User: The target is the HP0495 family protein from Desulfogranum, and the binder is an 82-residue minibinder.
Target sequence: MKKKTLNIPVEGCKPEISYPCLWQYKIIGTDRDSIIDAVMDLLPTTDHLLANSHTSSGGRYVSMNLELVVQSEEQRLSLYDQLVKNPVIKIVL
Starting binder sequence: SNWYELMARVVFDDGSSLGMAVPIRRGDPASFRRARRAFRRFKRAFRRIMRELVAQGASADDLQDMLNYARREFLDILAQLQ

Predicted starting complex, target first:
Amino acid sequence: MKKKTLNIPVEGCKPEISYPCLWQYKIIGTDRDSIIDAVMDLLPTTDHLLANSHTSSGGRYVSMNLELVVQSEEQRLSLYDQLVKNPVIKIVL
Amino acid sequence: SNWYELMARVVFDDGSSLGMAVPIRRGDPASFRRARRAFRRFKRAFRRIMRELVAQGASADDLQDMLNYARREFLDILAQLQ
């Protein structure tokens, strides 16, 4: 099967985000310890908080919140890409 | 300003990917409506990809659970921003 990359069309103006700013990522994957390891590998020296999301148990997935001060749009967007490249991470919001 | 960018990004086991990004501004109800519309389109696309993957042997229940978790977290973000 041919690989697909789909992006939903962007509506509205480009957001005017001032940096540095506190940012939260919601990470959905199959194993809490593996998500923790993936985040530690990406952020070995950067201050961050990683905690369970409020999502209750059920099904095979876990959701965690990653919170850190991002310094730039490039860093903010790059973290989304780097997180989802890890096979234990299925969705990042 | 009161800007936020709501993003979602998925990479499936076959290497296909699905993403969205939509700006949200606190105090602007139209931006929240656009975000909900964007997420509805994201769900539709996810389900289309899911059907193709299930036809190739993927678990429909597992993929539906992924989508349910994504929806829950999306709604949580919207509630936090209001």
């Amino acid at each position: 099967m041919k690989k697909k990359t789909l992006n939903i069309p962007v509506e509205g103006c480009k957001p005017e985000i001032s940096y540095p700013c506190l940012w939260q990522y919601k990470i959905i994957g199959t194993d809490r310890d593996s998500i923790i390891d993936a985040v530690m590998d990406l952020l070995p020296t950067t201050d961050h908080l990683l905690a369970n999301s409020h999502t209750s148990s059920g099904g095979r997935y876990v959701s965690m919140n990653l919170e850190l001060v991002v310094q730039s749009e490039e860093q903010r967007l790059s973290l989304y890409d780097q997180l989802v490249k890890n096979p234990v991470i299925k969705i990042v919001l | 300003s009161n800007w936020y960018e709501l993003m979602a990004r998925v990479v499936f086991d076959d290497g296909s990917s699905l993403g969205m990004a939509v700006p949200i501004r606190r105090g602007d109800p139209a931006s929240f409506r656009r975000a909900r519309r964007a997420f509805r389109r994201f769900k539709r696309a996810f389900r289309r990809i899911m059907r193709e993957l299930v036809a190739q042997g993927a678990s429909a229940d597992d993929l539906q659970d992924m989508l349910n978790y994504a929806r829950r977290e999306f709604l949580d973000i919207l509630a936090q921003l209001q």

Advisor: Everything said here about structure and binding comes from computational prediction, not from measurement.

User: The first candidate carries S1G, Y4F, L18Q and M66I. Sort it into one of three bins: stronger binder, weaker binder or no change.

Advisor: Weaker binder, by a large predicted margin, so the starting design remains the working design. There, the binder's Ser1 hydrogen-bonds to the backbone of target Glu16, Tyr4 rests on Trp23, Leu18 on Leu6, and Met66, on the second helix, touches Tyr61 and Ile91. The model finds no reliable placement for the candidate, so there are no new contacts to compare. L18Q puts a polar side chain where a greasy one met Leu6, which may contribute, but the four mutations can't be separated.

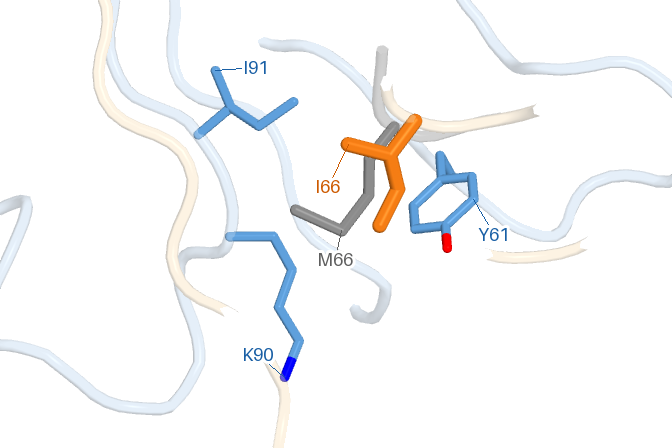
M66I beside target residues Tyr61, Lys90 and Ile91, with the old side chain in gray, the new one in orange and the target in blue. Dashes in these pictures mark polar contacts in a single prediction; the text goes by what most predictions agree on, which may be fewer bonds.

User: Next, E5T and I77L on the working design. Keep this candidate or drop it?

Advisor: Drop it; predicted binding suffers badly. Glu5, on the binder's first strand, lies against target Pro15 and forms a salt bridge with Arg76. Threonine has no charge to offer that arginine, a likely part of the loss. Ile77, on the second helix, touches Lys26 and Leu93, and leucine is a similar greasy residue. Again the docked position is unreliable, so neither mutation can be blamed alone.

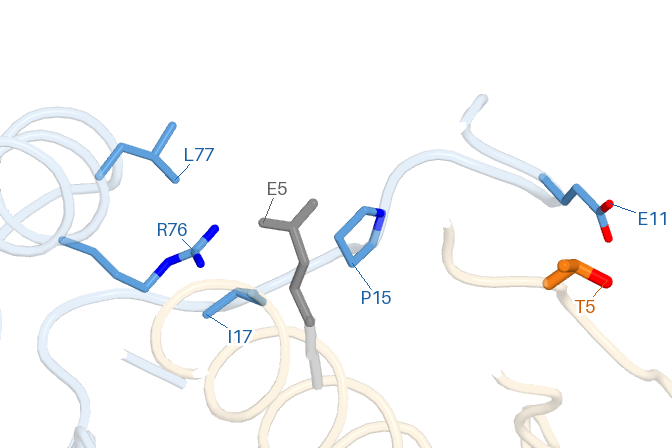
E5T laid onto the earlier design's pose, near target residues Glu11, Pro15, Ile17, Arg76 and Leu77.

User: Does combining M7Q with L18V make the binder stick better to the target?

Advisor: No, it is predicted to make binding much worse, and the working design stands. Met7, on the first strand, sits against target Leu77 and Tyr80, while Leu18, on the second, covers Leu6. Glutamine is polar and probably suits the Leu77 side of that contact less well. Valine stays greasy but is smaller than leucine. The candidate has no dependable modelled pose, so their shares remain unknown.

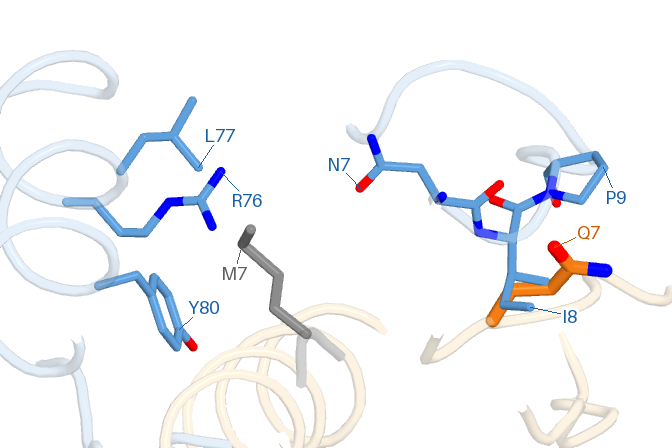
M7Q laid onto the earlier design's pose, near target residues Asn7, Ile8, Pro9, Arg76, Leu77 and Tyr80.

User: Evaluate how F42Y with E52Y, both on the first helix, compares with the working design.

Advisor: It probably underperforms by a wide margin, and is set aside. Tyr42 still lies against target Ile8, as Phe42 did. Glu52 had no steady partner; Tyr52 now touches Met1 and hydrogen-bonds to its backbone. Elsewhere, the binder's Pro23 leaves Gly12, and Asp76 loses its salt bridge with Lys26. These modest exchanges don't clearly explain so large a predicted drop.

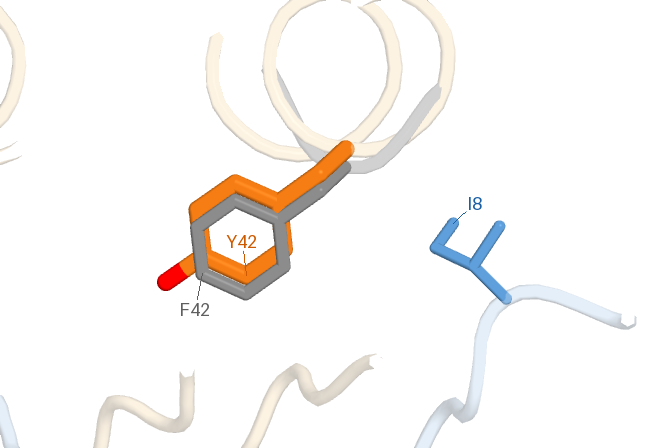
F42Y beside target residue Ile8.

User: Could E5R, V22A, E52Q and A70Y together weaken the interaction with the target?

Advisor: Yes, the prediction is a much weaker interaction, so none of the four is carried forward. E5R replaces a negative charge with a positive one facing target Arg76, and like charges repel, which is a plausible part of the problem. Val22 was only loosely near Glu11, Glu52 had no steady contact, and Ala70 sat against Ile91, where tyrosine is far bulkier. With no trustworthy pose, the model can't divide the blame.

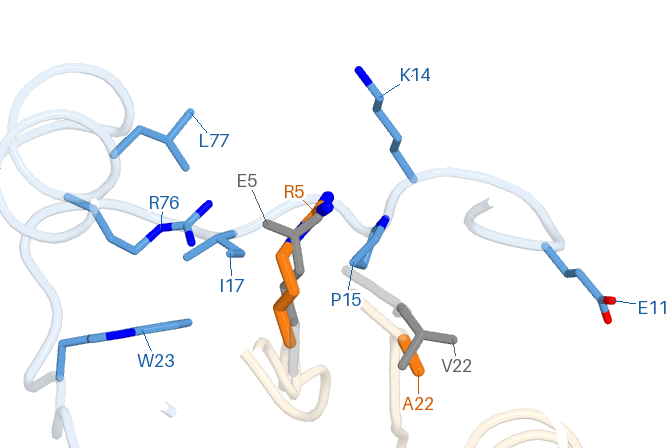
E5R and V22A among target residues Glu11, Lys14, Pro15, Ile17, Trp23, Arg76 and Leu77.

User: I only have budget for candidates that improve binding. Does R9F with E52I qualify?

Advisor: It doesn't; predicted binding goes down sharply. On the first strand, Arg9 forms a salt bridge with target Asp81, rests on Val84 and shares a backbone hydrogen bond with Val92. Phe9 keeps the Val84 contact and the backbone bond, and adds Tyr80, but has no charge for Asp81. That lost pairing may matter, though the binder's Asp76 also loses its salt bridge with Lys26. Ile52 touches nothing steadily, like Glu52 before it. The working design is unchanged.

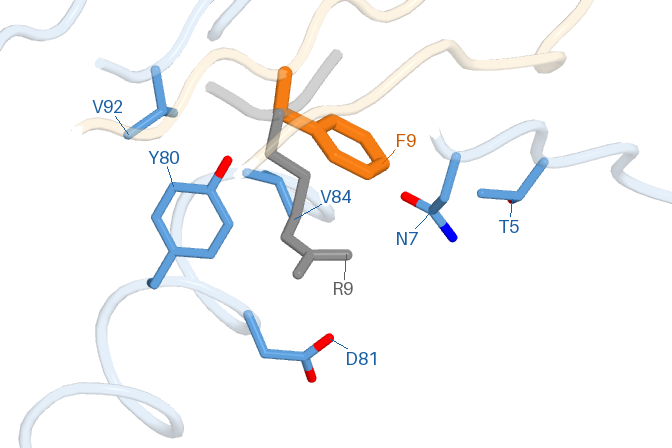
R9F among target residues Thr5, Asn7, Tyr80, Asp81, Val84 and Val92.

User: G19A on the second strand, plus E52Y: stronger binder, weaker binder or no change?

Advisor: Weaker binder, by a clear predicted margin, so the candidate is dropped. Ala19 keeps the backbone hydrogen bonds that Gly19 makes with target Leu6 and Ile8, and this time Tyr52 finds no steady partner. The changes lie elsewhere: the binder's Glu73 gains contact with Ile28 and His54, while Asp76 loses Lys26. The contacts give no clear reason for the result.

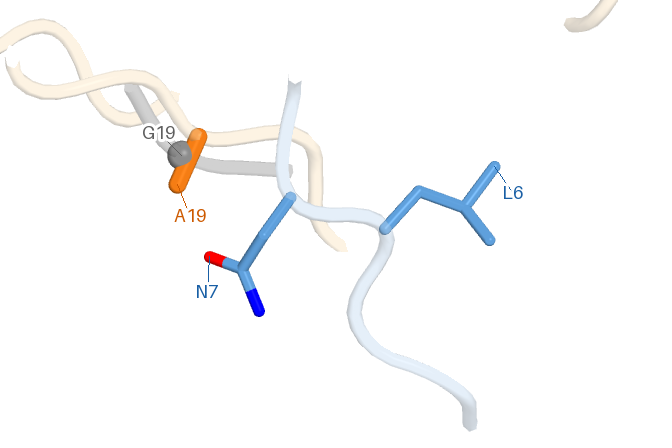
G19A beside target residues Leu6 and Asn7.

User: Keep or drop a candidate with A8I on the first strand and D14G in the loop after it?

Advisor: Keep it; binding is predicted to improve greatly, and both mutations enter the working design. Ala8 touched only target Leu93. Ile8 reaches Ile91 as well, and its backbone hydrogen-bonds to Tyr80. A larger greasy side chain probably suits this greasy patch better. Residue 14 stays only loosely near Lys3 either way, but no candidate tests A8I alone, so its credit is provisional.

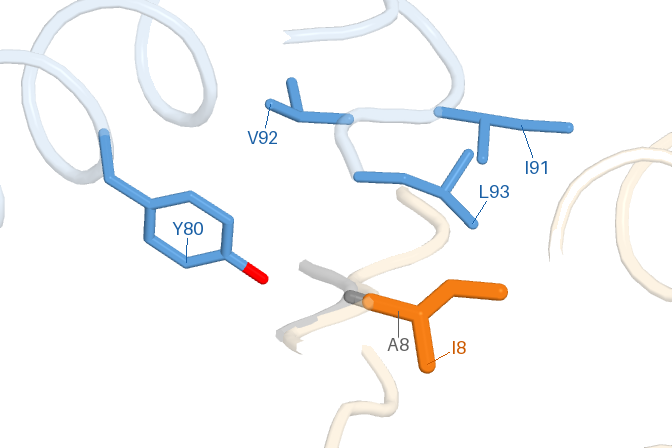
A8I among target residues Tyr80, Ile91, Val92 and Leu93.

User: On that new working design, do F32L, A38D, Y69L and L75E make the binder stick better?

Advisor: Yes, predicted binding improves again, by a clear step, and all four are carried forward. On the second helix, Tyr69 touched target Ser56 and Tyr61 and hydrogen-bonded to the backbones of Gly58 and Tyr61. Leu69 gives up those bonds but reaches Ile28, Ser56, Tyr61, Val62 and Ser63, a broader and partly greasy contact that may help. Residue 38 stays against Val10, and residues 32 and 75 have no steady contact. The gain belongs to the set.

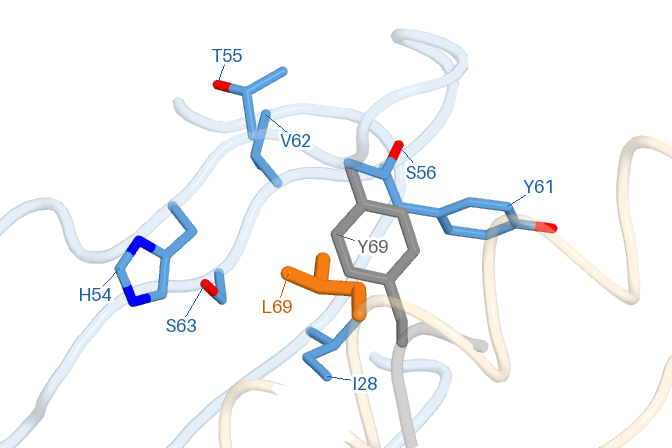
Y69L among target residues Ile28, His54, Thr55, Ser56, Tyr61, Val62 and Ser63.

User: Evaluate E5D, A21S, R41F and L69Y against the working design.

Advisor: This candidate probably underperforms by a large margin, so Leu69 and the other three residues stay. Asp5 keeps the salt bridge with target Arg76 and the contact with Pro15. Phe41 still meets Ile8 but loses Arg41's hydrogen bond to the backbone of Pro9. Tyr69 regains backbone hydrogen bonds, to Ser57 and Tyr61, yet leaves Ser56, Val62 and Ser63. That narrower contact may cost binding, though the mutations came together.

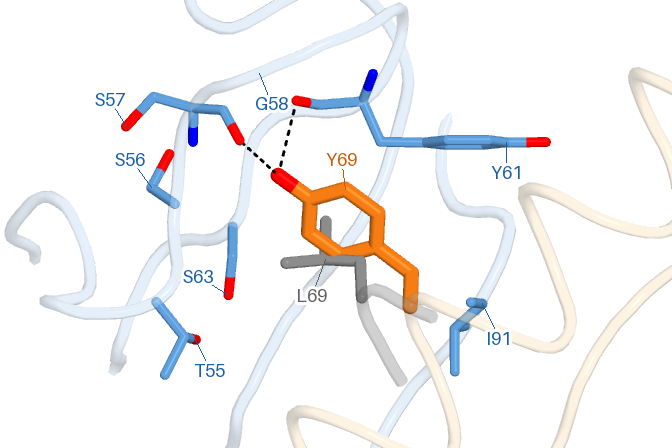
L69Y among target residues Thr55, Ser56, Ser57, Gly58, Tyr61, Ser63 and Ile91.

User: Could M66Q, L69A, R72Q and E73M, all on the second helix, weaken the interaction?

Advisor: Yes, the model expects a much weaker one, and the working design holds. Ala69 keeps only target Ile28 and Tyr61; its small side chain probably leaves too much of the patch uncovered. Gln66 still touches Tyr61 and Ile91. Gln72 stays near His54 without Arg72's hydrogen bond. Met73 keeps Lys26, Ser63 and Leu93 but can't form Glu73's salt bridge with Lys26. No single mutation is isolated.

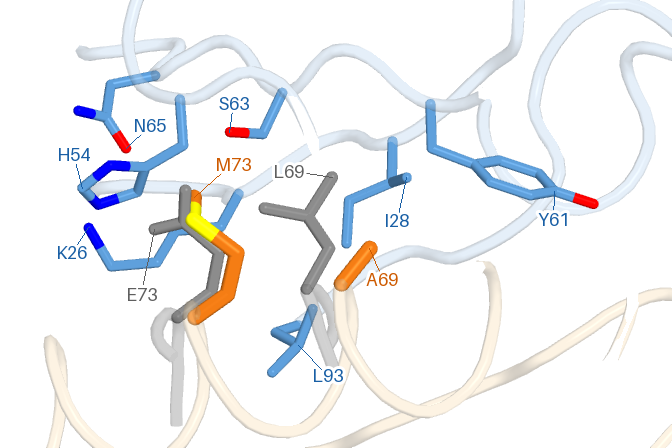
E73M and L69A among target residues Lys26, Ile28, His54, Tyr61, Ser63, Asn65 and Leu93.

User: Does a candidate with L18F, L69N, E73P and F74M qualify as an improvement?

Advisor: It doesn't; predicted binding falls steeply, and nothing is carried forward. In the working design, Leu18 covers target Leu6 and Ile8, Leu69 fills its patch, and Glu73 pairs with Lys26, while Phe74 is only loosely near Leu93. Proline fits poorly within a helix, so E73P may disturb the segment that holds these contacts. The model offers no dependable pose to confirm that.

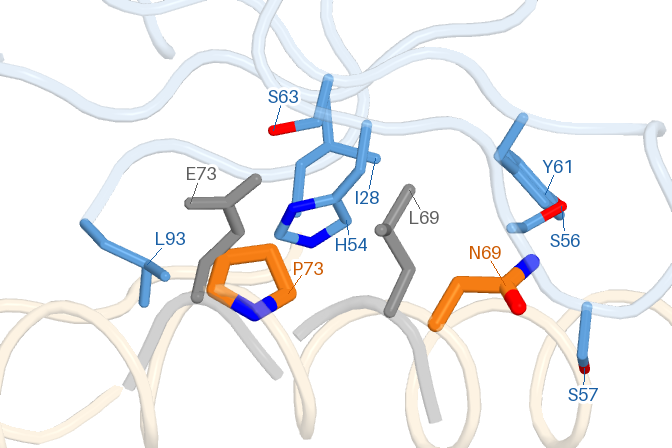
E73P and L69N among target residues Ile28, His54, Ser56, Ser57, Tyr61, Ser63 and Leu93.

User: V11Y on the first strand with D38Y on the first helix: stronger, weaker or no change?

Advisor: Weaker, by a large predicted margin, so the candidate is discarded. Val11 shares a backbone hydrogen bond with target Lys90; Tyr11 loses it and is only loosely near Tyr80. Tyr38 no longer touches Val10. The whole binder also shifts, and its Met7 loses Leu77. Tyrosine's bulk at position 11 may be behind the shift, but D38Y changed too.

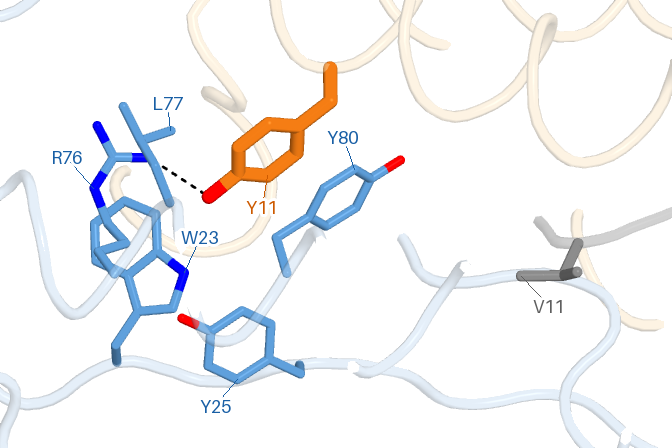
V11Y, with the old binder laid onto the new pose, near target residues Trp23, Tyr25, Arg76, Leu77 and Tyr80.

User: Would you keep E5R, D62S, E73D and I77Q, or drop them?

Advisor: Drop them; predicted binding is clearly worse. Arg5 has no firm contact and can't pair with target Arg76. Ser62 keeps a hydrogen bond to Tyr61 but loses Asp62's salt bridge with Arg60. Asp73 loses the one with Lys26, and Gln77 no longer reaches Leu93. Fewer matched charges probably contribute, without showing which mutation matters most.

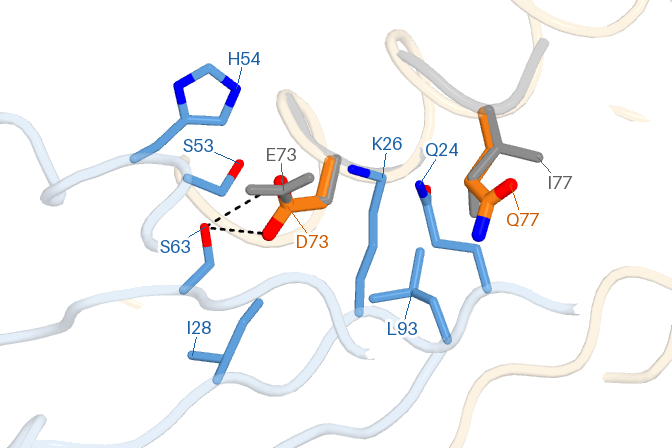
E73D and I77Q among target residues Gln24, Lys26, Ile28, Ser53, His54, Ser63 and Leu93.

User: Does R72E with E73M improve the working design's grip?

Advisor: No, predicted binding stays roughly where it was, and the working design is kept. Glu72 is only loosely near target His54, where Arg72 made a hydrogen bond. Met73 gives up the salt bridge with Lys26 but still touches Lys26 and Leu93, and adds His54. Its greasy contacts may offset the lost charge pairing, so that salt bridge doesn't look indispensable.

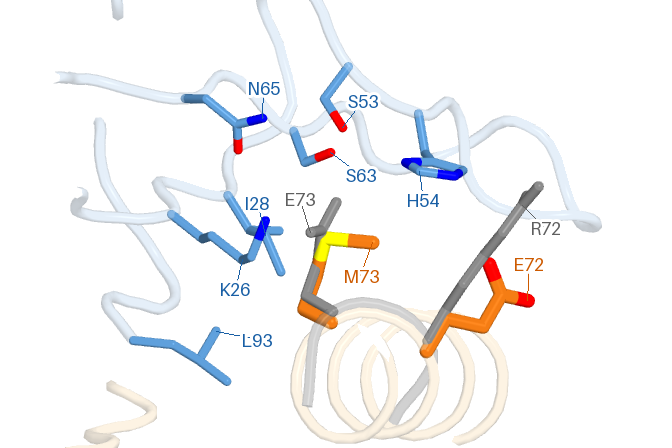
E73M and R72E among target residues Lys26, Ile28, Ser53, His54, Ser63, Asn65 and Leu93.

User: Evaluate E5N with E73Y against the working design.

Advisor: It probably underperforms by a large margin and isn't adopted. Asn5 has no charge for target Arg76 and loses its firm contact with Pro15, which may hurt. Tyr73 keeps Lys26, Ser63 and Leu93 and gains Ile28, but not the salt bridge. The binder's Ile8 also loses Ile91 and its backbone bond to Tyr80. The two mutations' effects can't be split.

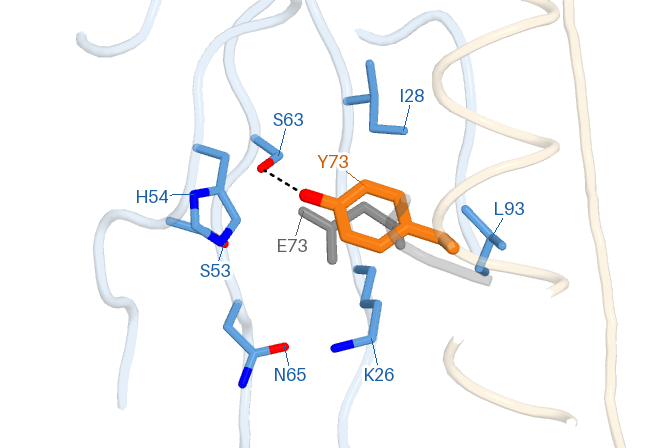
E73Y among target residues Lys26, Ile28, Ser53, His54, Ser63, Asn65 and Leu93.

User: Could G14D, S16E, D38F and R71Q weaken the interaction?

Advisor: Unlikely; it should stay similar, and the working design is retained. Asp14 gains a backbone hydrogen bond to target Lys3. Glu16 still touches Lys4 but loses Ser16's bond to its backbone, and Phe38 stays against Val10. Residue 71 has no steady contact either way. Arg41 lets go of Ile8 and Pro9. Gains and losses may roughly cancel.

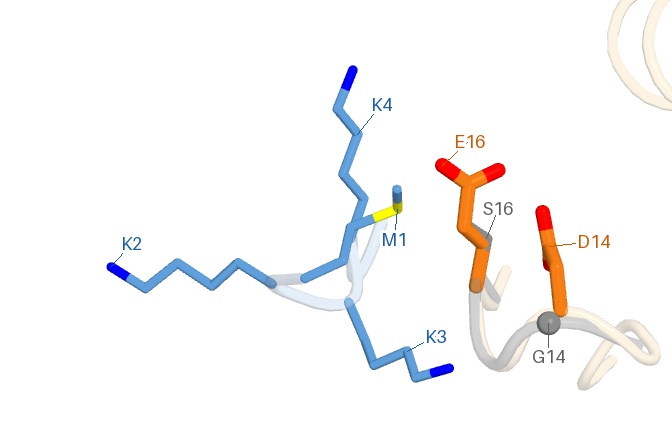
S16E and G14D among target residues Met1, Lys2, Lys3 and Lys4.

User: Which design is best overall?

Advisor: The one with A8I, D14G, F32L, A38D, Y69L and L75E, predicted to bind far better than the start.
Best binder sequence: SNWYELMIRVVFDGGSSLGMAVPIRRGDPASLRRARRDFRRFKRAFRRIMRELVAQGASADDLQDMLNLARREFEDILAQLQ

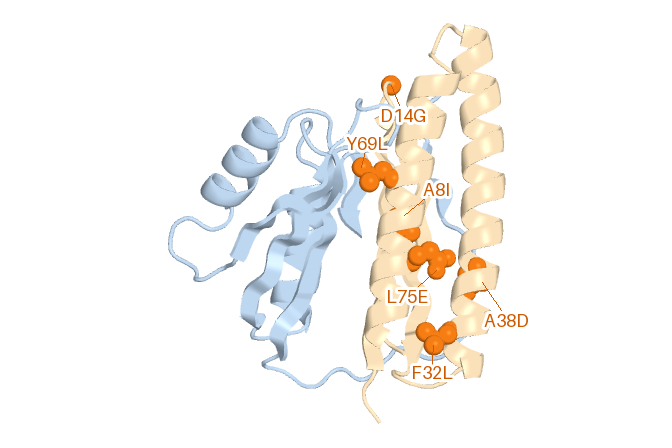
The whole modelled complex, with the target in pale blue, the binder in pale orange and the side chains that differ from the start as orange spheres.

User: So what does this target want from a binder?

Advisor: The predictions favor a first strand with a greasy residue at 8, against Ile91 and Leu93, and Met7 against Leu77 and Tyr80. They favor Glu5 facing Arg76: threonine, arginine, asparagine and even aspartate all appear in weaker candidates, though always with other mutations. Arg9 suits Asp81 and Val84, and a compact Val11 keeps the backbone pairing with Lys90.

On the second strand, Leu18 suits Leu6 and Ile8; glutamine, valine and phenylalanine there all came in losing sets. On the second helix, leucine at 69 looks best for the patch around Ile28, Tyr61 and Val62, with tyrosine, alanine and asparagine less favored. Position 73 accepts glutamate or, beside R72E, methionine; proline, aspartate and tyrosine came with losses. Asp62 facing Arg60 and a greasy Ile77 against Leu93 also look worth keeping.

Avoid positive charge near Arg76, polar swaps on greasy contacts, and proline inside the helix. Positions 14 and 16 seem more forgiving. Since most mutations were tested in groups, these are leanings, not rules.